User: The target is an ArsR family transcriptional regulator from a Deltaproteobacteria bacterium: MAELDRGEIAEILRVIGHPIRLRILELLLEDDACVKNIWSCLDIPQAKASQHLAILRNKGIVSARREGTMMRYWVSDPRIKGVLNALGLTGR
The starting nanobody, numbered sequentially along its chain, is: QVQLVESGGGLVQPGRSLRLSCAASGYSLDGLLIAWYRQAPGKQRELVASILSEDIIHYADSVKGRFTISRDNGKNTVYLQMNSLKPEDTAVYYCNVVLTGYWGQGTQVTVSS

The predicted pose of the binder on its target:
Amino acid sequence: MAELDRGEIAEILRVIGHPIRLRILELLLEDDACVKNIWSCLDIPQAKASQHLAILRNKGIVSARREGTMMRYWVSDPRIKGVLNALGLTGR
Amino acid sequence: QVQLVESGGGLVQPGRSLRLSCAASGYSLDGLLIAWYRQAPGKQRELVASILSEDIIHYADSVKGRFTISRDNGKNTVYLQMNSLKPEDTAVYYCNVVLTGYWGQGTQVTVSS
């Protein structure tokens, strides 16, 4: 049976364990419109949202691609959905 | 060898309290997401509460205001304080370290007059 690296799990949890970052991840997993334009879904200053998205992107949790004048974001770490489920954040 | 041991279950009357413990050995719980689940006979297992930090805690709607989850890293233990127990809280309660295959064997809680 594969044994998950405790250090890797703890680092992921440390990175996403912030209210704004959890909200970003929830929106990216639940709403296709937010994947394309996250700024319209977040009720916080864009500069602050950018800082949190950069943190998530630098750790490989979220990916981004430029599409014209806009950035498309999505959750790229498959473990994130399971964490959000255990936090009651996926509407199950 | 990693072990999670739940304890504190029992038979109680409605309106009473129980405190469940989930104690880990061979594996530190510090910084990890710990969840309590419960399963009643013939029903699917359901999430009851989870804790990542003092600021990131979740409760199922059916237990909000009655149950409190907490963590004592010095004892490598997570607790579930269950107040105002109801017959519908009757179940086997399990703890789990999220993103791992580590589960306890469960502790029975029975609420009956």
């Amino acid at each position: 049976m594969a044994e998950l690296d405790r250090g890797e799990i703890a680092e992921i949890l440390r990175v996403i364990g912030h209210p704004i970052r959890l909200r970003i991840l929830e929106l990216l997993l639940e709403d296709d419109a937010c994947v394309k334009n996250i700024w319209s879904c977040l009720d916080i200053p864009q500069a602050k949202a950018s800082q949190h998205l950069a943190i998530l992107r630098n750790k490989g949790i979220v990916s981004a691609r430029r599409e014209g004048t806009m950035m498309r974001y999505w959750v790229s770490d498959p473990r994130i959905k399971g964490v959000l489920n255990a936090l009651g954040l996926t509407g199950r | 060898q990693v072990q999670l041991v739940e304890s504190g279950g029992g038979l109680v009357q409605p309106g009473r309290s129980l405190r469940l413990s989930c104690a880990a050995s061979g594996y530190s719980l510090d910084g990890l997401l710990i969840a309590w689940y419960r399963q009643a006979p013939g029903k699917q297992r359901e999430l009851v509460a989870s804790i990542l930090s003092e600021d990131i805690i979740h409760y199922a709607d059916s237990v909000k205001g009655r149950f409190t989850i907490s963590r004592d890293n010095g004892k490598n233990t997570v607790y579930l304080q269950m107040n105002s127990l109801k017959p519908e809280d009757t179940a086997v309660y399990y703890c789990n370290v999220v993103l791992t295959g580590y589960w306890g064997q469960g502790t029975q809680v029975t609420v009956s007059s």
Where do they meet?

Model: The binder covers a largely hydrophobic, helical surface including target Ile9, Leu13, Val83, Ala86 and Leu87, while its CDR1 loop meets target Arg6. All structures and binding effects here are computed rather than measured, and may be mistaken.

User: Take the start as the reference. Binder Leu52 touches target Leu13, and binder Val98 touches target Ala86. How would L52F with V98Y change engagement?

Model: Predicted engagement weakens sharply, so the reference stays. The mutant has no reliable pose; the rings may be too bulky.

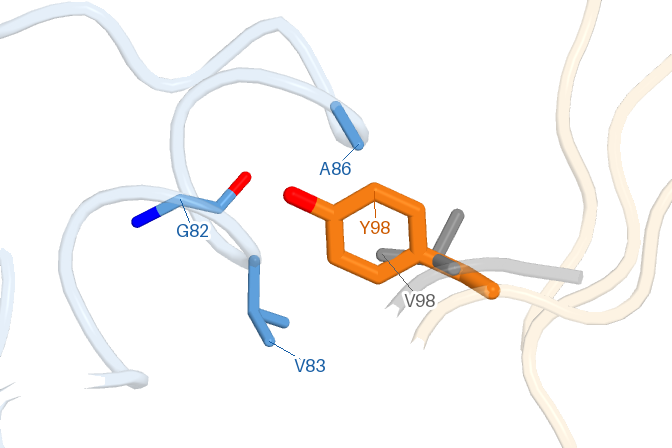
V98Y is shown near Val83 and Ala86, with the old side chain gray, the new one orange and target residues blue. These views use one predicted model apiece and draw its polar contacts as dashes; only those that persist from model to model count as bonds in the text.

User: Binder Leu32 rests on target Ala10. Assess whether L32E, with V98I beside target Ala86, damages binding.

Model: It does; predicted binding suffers badly. No dependable pose emerges, possibly because a carboxylate suits this nonpolar patch poorly.

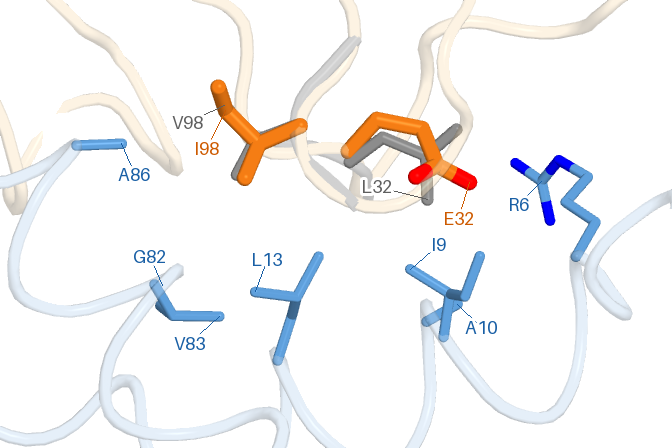
L32E and V98I are overlaid on the reference pose near target Ala10 and Ala86.

User: Binder Leu29 has no steady contact, while Ile56 meets target Gly17, Leu22 and Leu87. What consequence do L29I and I56Y have?

Model: Modelled binding becomes much weaker, and placement is uncertain. Tyrosine may overfill the space around position 56, though either swap could be responsible.

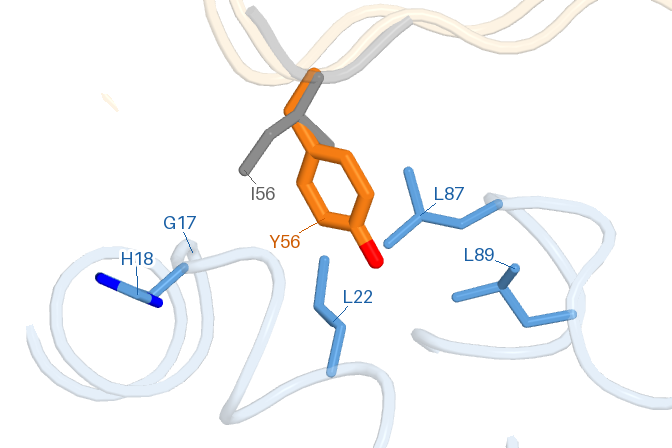
I56Y is overlaid on the reference pose among target Gly17, Leu22 and Leu87.

User: Do L32D and V98I, at the contacts with target Ala10 and Ala86, push affinity up or down?

Model: Far down, in the prediction, with no settled pose. An acid at 32 again looks unsuitable, but both acidic mutants also carry V98I.

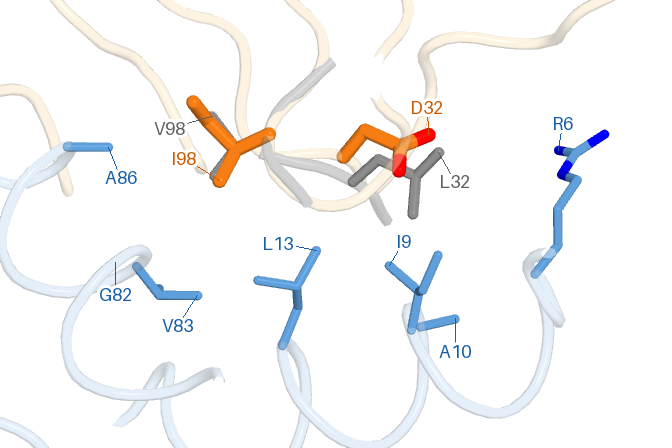
L32D and V98I appear with target Ile9, Ala10 and Ala86.

User: Binder Tyr27 lies against target Arg6, which also hydrogen-bonds to binder Asp30's backbone. How would Y27R with D30T change engagement?

Model: Expected engagement weakens greatly. The new contacts are unclear, but replacing the ring with arginine could repel target Arg6.

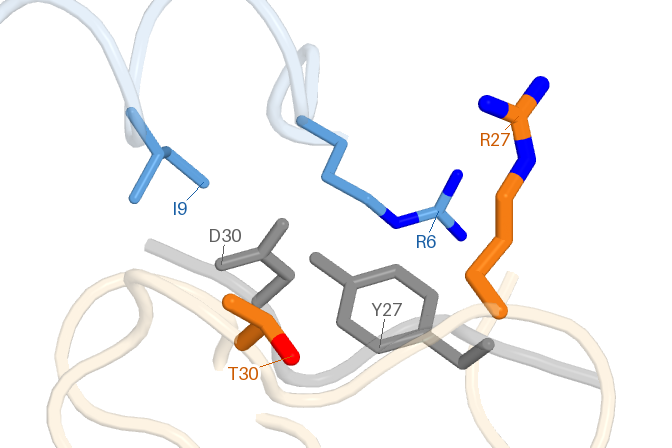
Y27R and D30T appear with target Arg6 and Ile9.

User: Binder Leu32 touches target Ala10; binder His58 touches target Leu87 and Gly88, hydrogen-bonding to Leu87's backbone. Assess whether L32F with H58F damages binding.

Model: It doesn't; predicted binding improves, and this mutant becomes the reference. Phe32 spans target Arg6, Ile9, Ala10 and Leu13, while Phe58 keeps histidine's packing without its hydrogen bond. Binder Thr100 and Tyr102 reach target Leu4, though binder Ser28 loses its backbone hydrogen bond to target Arg6. Burying more nonpolar surface probably helps, but neither swap is isolated.

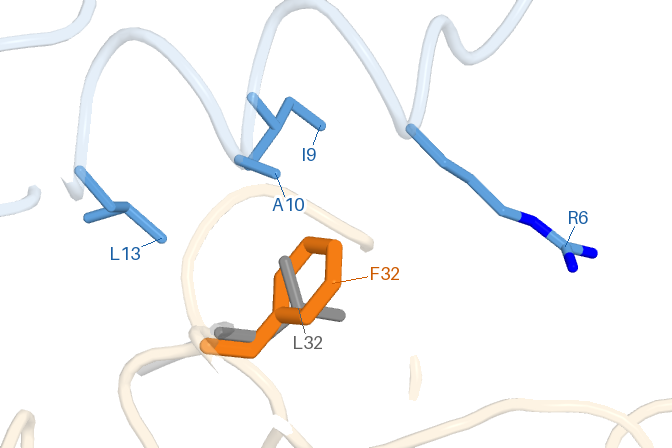
L32F is shown among target Arg6, Ile9, Ala10 and Leu13.

User: In CDR3, Leu99 contacts target Ile9, Arg79 and Val83, and Thr100 contacts target Leu4. What consequence do L99K and T100H have?

Model: Computed binding becomes far weaker, without a trustworthy pose. Lysine plausibly fares poorly between hydrophobic side chains and a positive arginine.

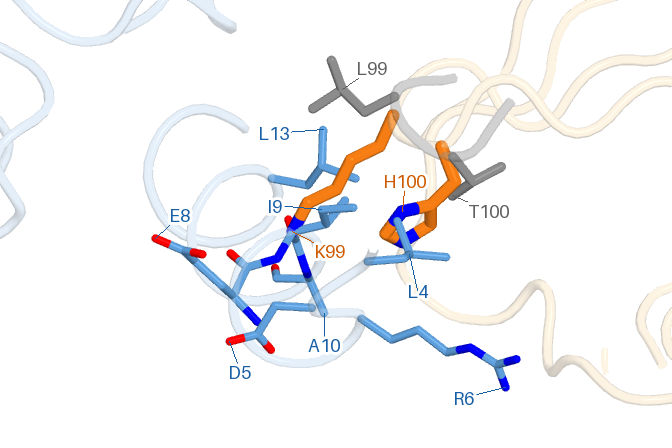
L99K and T100H are overlaid on the reference pose near target Leu4 and Ile9.

User: Binder Ser50 hydrogen-bonds to target Ala86's backbone. Does S50P, with L99H at that same leucine, move affinity up or down?

Model: Predicted affinity drops steeply, and the binder cannot be placed reliably. Proline removes the hydroxyl and may distort the strand, while histidine may be too polar to replace leucine.

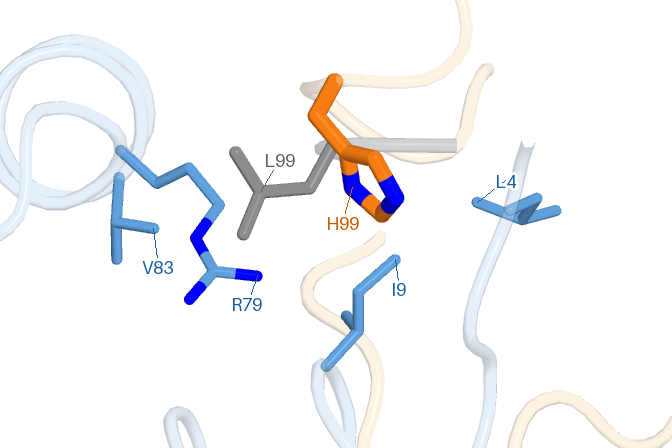
L99H is overlaid on the reference pose beside target Ile9, Arg79 and Val83.

User: Binder Phe32 covers target Arg6, Ile9, Ala10 and Leu13; binder Asp55 has no stable partner. How would F32M with D55E change engagement?

Model: Modelled engagement strengthens, making this the reference. Met32 keeps those contacts except Leu13, and Glu55 has no stable partner either. Target Arg6 gains hydrogen bonds from binder Ser28's side chain and backbone and binder Asp30's backbone, while the contacts with target Leu4 disappear. Flexible methionine may let CDR1 settle around the arginine, though D55E could contribute.

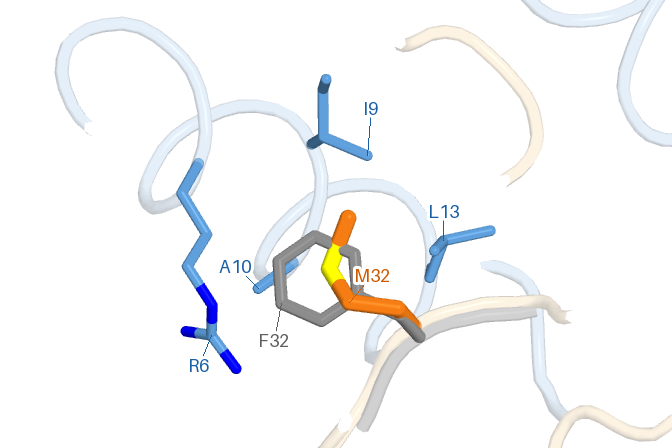
F32M is shown among target Arg6, Ile9, Ala10 and Leu13.

User: Binder Ile56 meets target Gly17, Leu22 and Leu87, and binder Phe58 covers target Leu87 and Gly88. Assess whether I56V with F58N damages binding.

Model: It does; predicted binding suffers severely, leaving no convincing pose. Both side chains shrink and one turns polar, probably uncovering target Leu87.

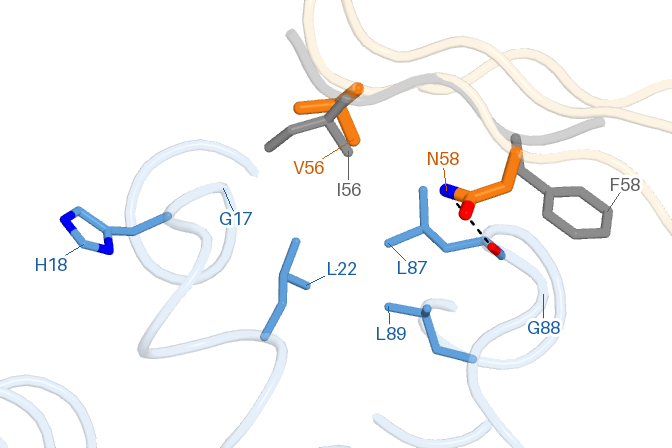
I56V and F58N appear with target Leu22, Leu87 and Gly88.

User: What follows from F58H, at that contact with target Leu87 and Gly88, plus V98I against target Ala86?

Model: Expected binding becomes weaker. His58 regains its hydrogen bond to target Leu87's backbone, and both positions keep their packing, so the contacts don't explain the decline.

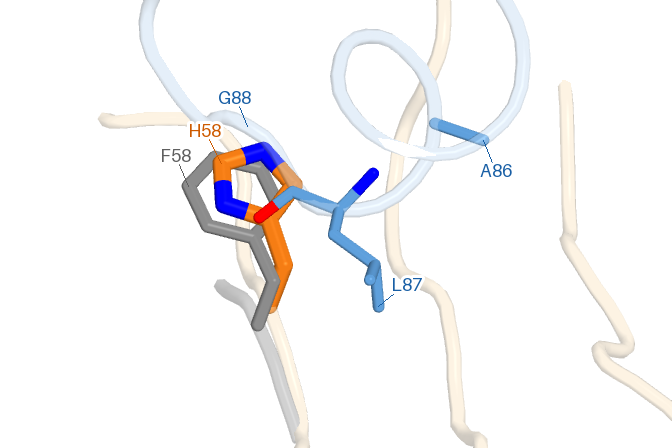
F58H is shown beside target Ala86, Leu87 and Gly88.

User: Binder Gly31 grazes target Ala10 and Leu13, and binder Tyr102 brushes target Ala2. Which way do G31V and Y102N push affinity?

Model: Far down, as modelled. Val31 adds only a faint contact with target Arg14, Asn102 has no steady contact, and binder Ser28 and Asp30 lose their hydrogen bonds to target Arg6. Glycine may permit a loop shape that valine resists.

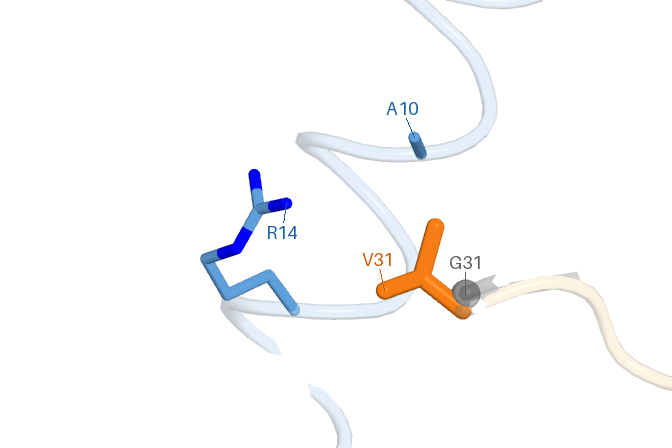
G31V is shown near target Ala10 and Arg14.

User: Binder Ser28 hydrogen-bonds to target Arg6. How would S28R, with F58L over target Leu87 and Gly88, change engagement?

Model: Predicted engagement weakens greatly, and no clear pose remains. Arg28 may repel target Arg6, and leucine lacks phenylalanine's flat packing face.

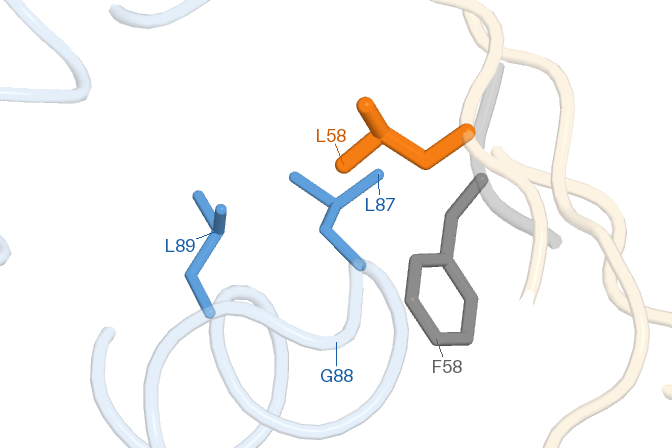
F58L is shown beside target Leu87, Gly88 and Leu89.

User: At those same contacts, assess whether S28D with F58Y damages binding.

Model: It does; computed binding suffers heavily. Tyr58 keeps the packing, but Asp28 only skims target Arg6, which also loses its contacts with binder Asp30 and Met32. Serine's hydrogen-bond geometry may matter more here than an opposite charge.

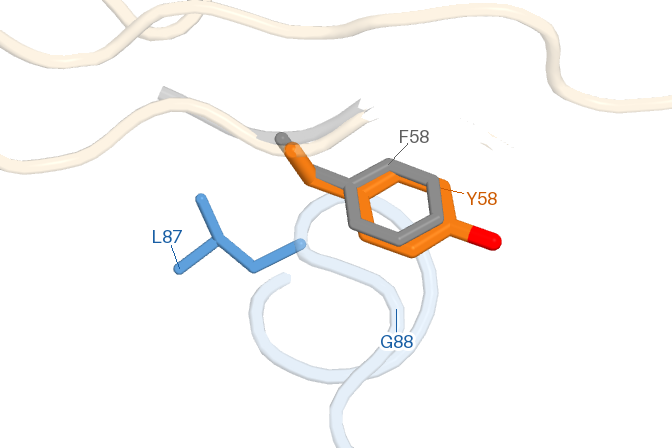
F58Y is shown beside target Leu87 and Gly88.

User: Binder Tyr27 leans on target Arg6, and binder Val98 on target Ala86. What consequence do Y27F and V98L have?

Model: Predicted binding becomes weaker. Both contacts persist, and binder Tyr102 now touches target Leu4 and hydrogen-bonds to target Arg6. However, binder Ser28 and Asp30 lose their bonds to that arginine, which may outweigh the gains.

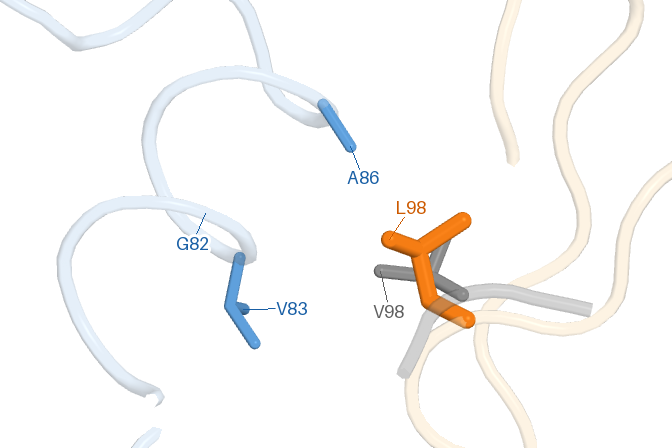
V98L is shown near target Gly82, Val83 and Ala86.

User: Does F58Y over target Leu87 and Gly88, with V98L against target Ala86, push affinity up or down?

Model: Down, in the prediction. Both residues keep their partners, so the contacts offer no explanation; the added bulk may fit less well.

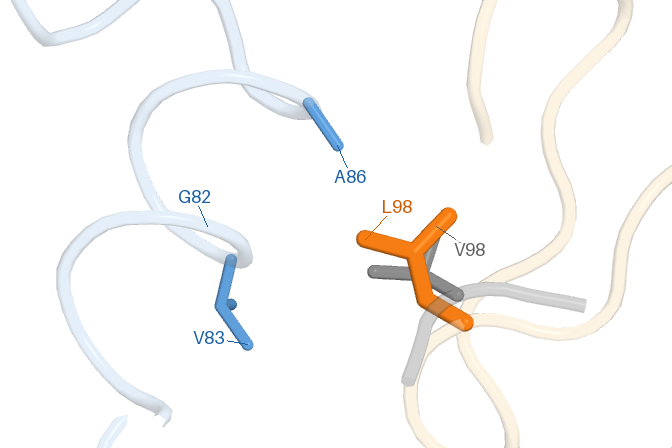
V98L appears with target Gly82, Val83 and Ala86.

User: Which design comes out best, and what does this target want?

Model: The best carries L32M, D55E and H58F, and is predicted to bind far better than the start, with a confidently modelled interface: QVQLVESGGGLVQPGRSLRLSCAASGYSLDGMLIAWYRQAPGKQRELVASILSEEIIFYADSVKGRFTISRDNGKNTVYLQMNSLKPEDTAVYYCNVVLTGYWGQGTQVTVSS

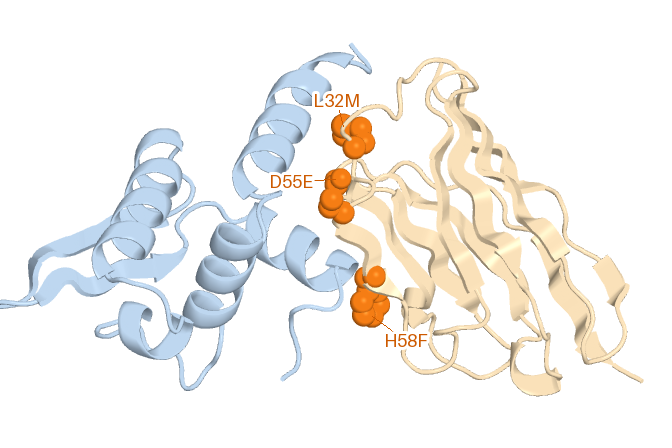
The whole complex shows the target pale blue and the binder pale orange, with Met32, Glu55 and Phe58 as orange spheres.

The predictions favor hydrophobic coverage edged with hydrogen bonds. Binder Met32 covers target Ile9 and Ala10, while binder Leu33, Leu52, Ile56 and Leu99 lay aliphatic side chains across target Ile9, Leu13, Leu22, Val83 and Leu87. Binder Phe58 sets a nonpolar ring on target Leu87 and Gly88. Target Ala86 takes binder Leu47, compact Val98 and a hydrogen bond from Ser50. Target Arg6 is held by binder Tyr27's ring, small polar Ser28 and Asp30's backbone, perhaps helped by Gly31.

They disfavor charges at binder positions 27, 28, 32 and 99, larger residues at 31, 52 and 98, resizing Ile56, replacing Phe58 and proline at 50. Every mutant pairs two swaps, so these single-position preferences remain inferences.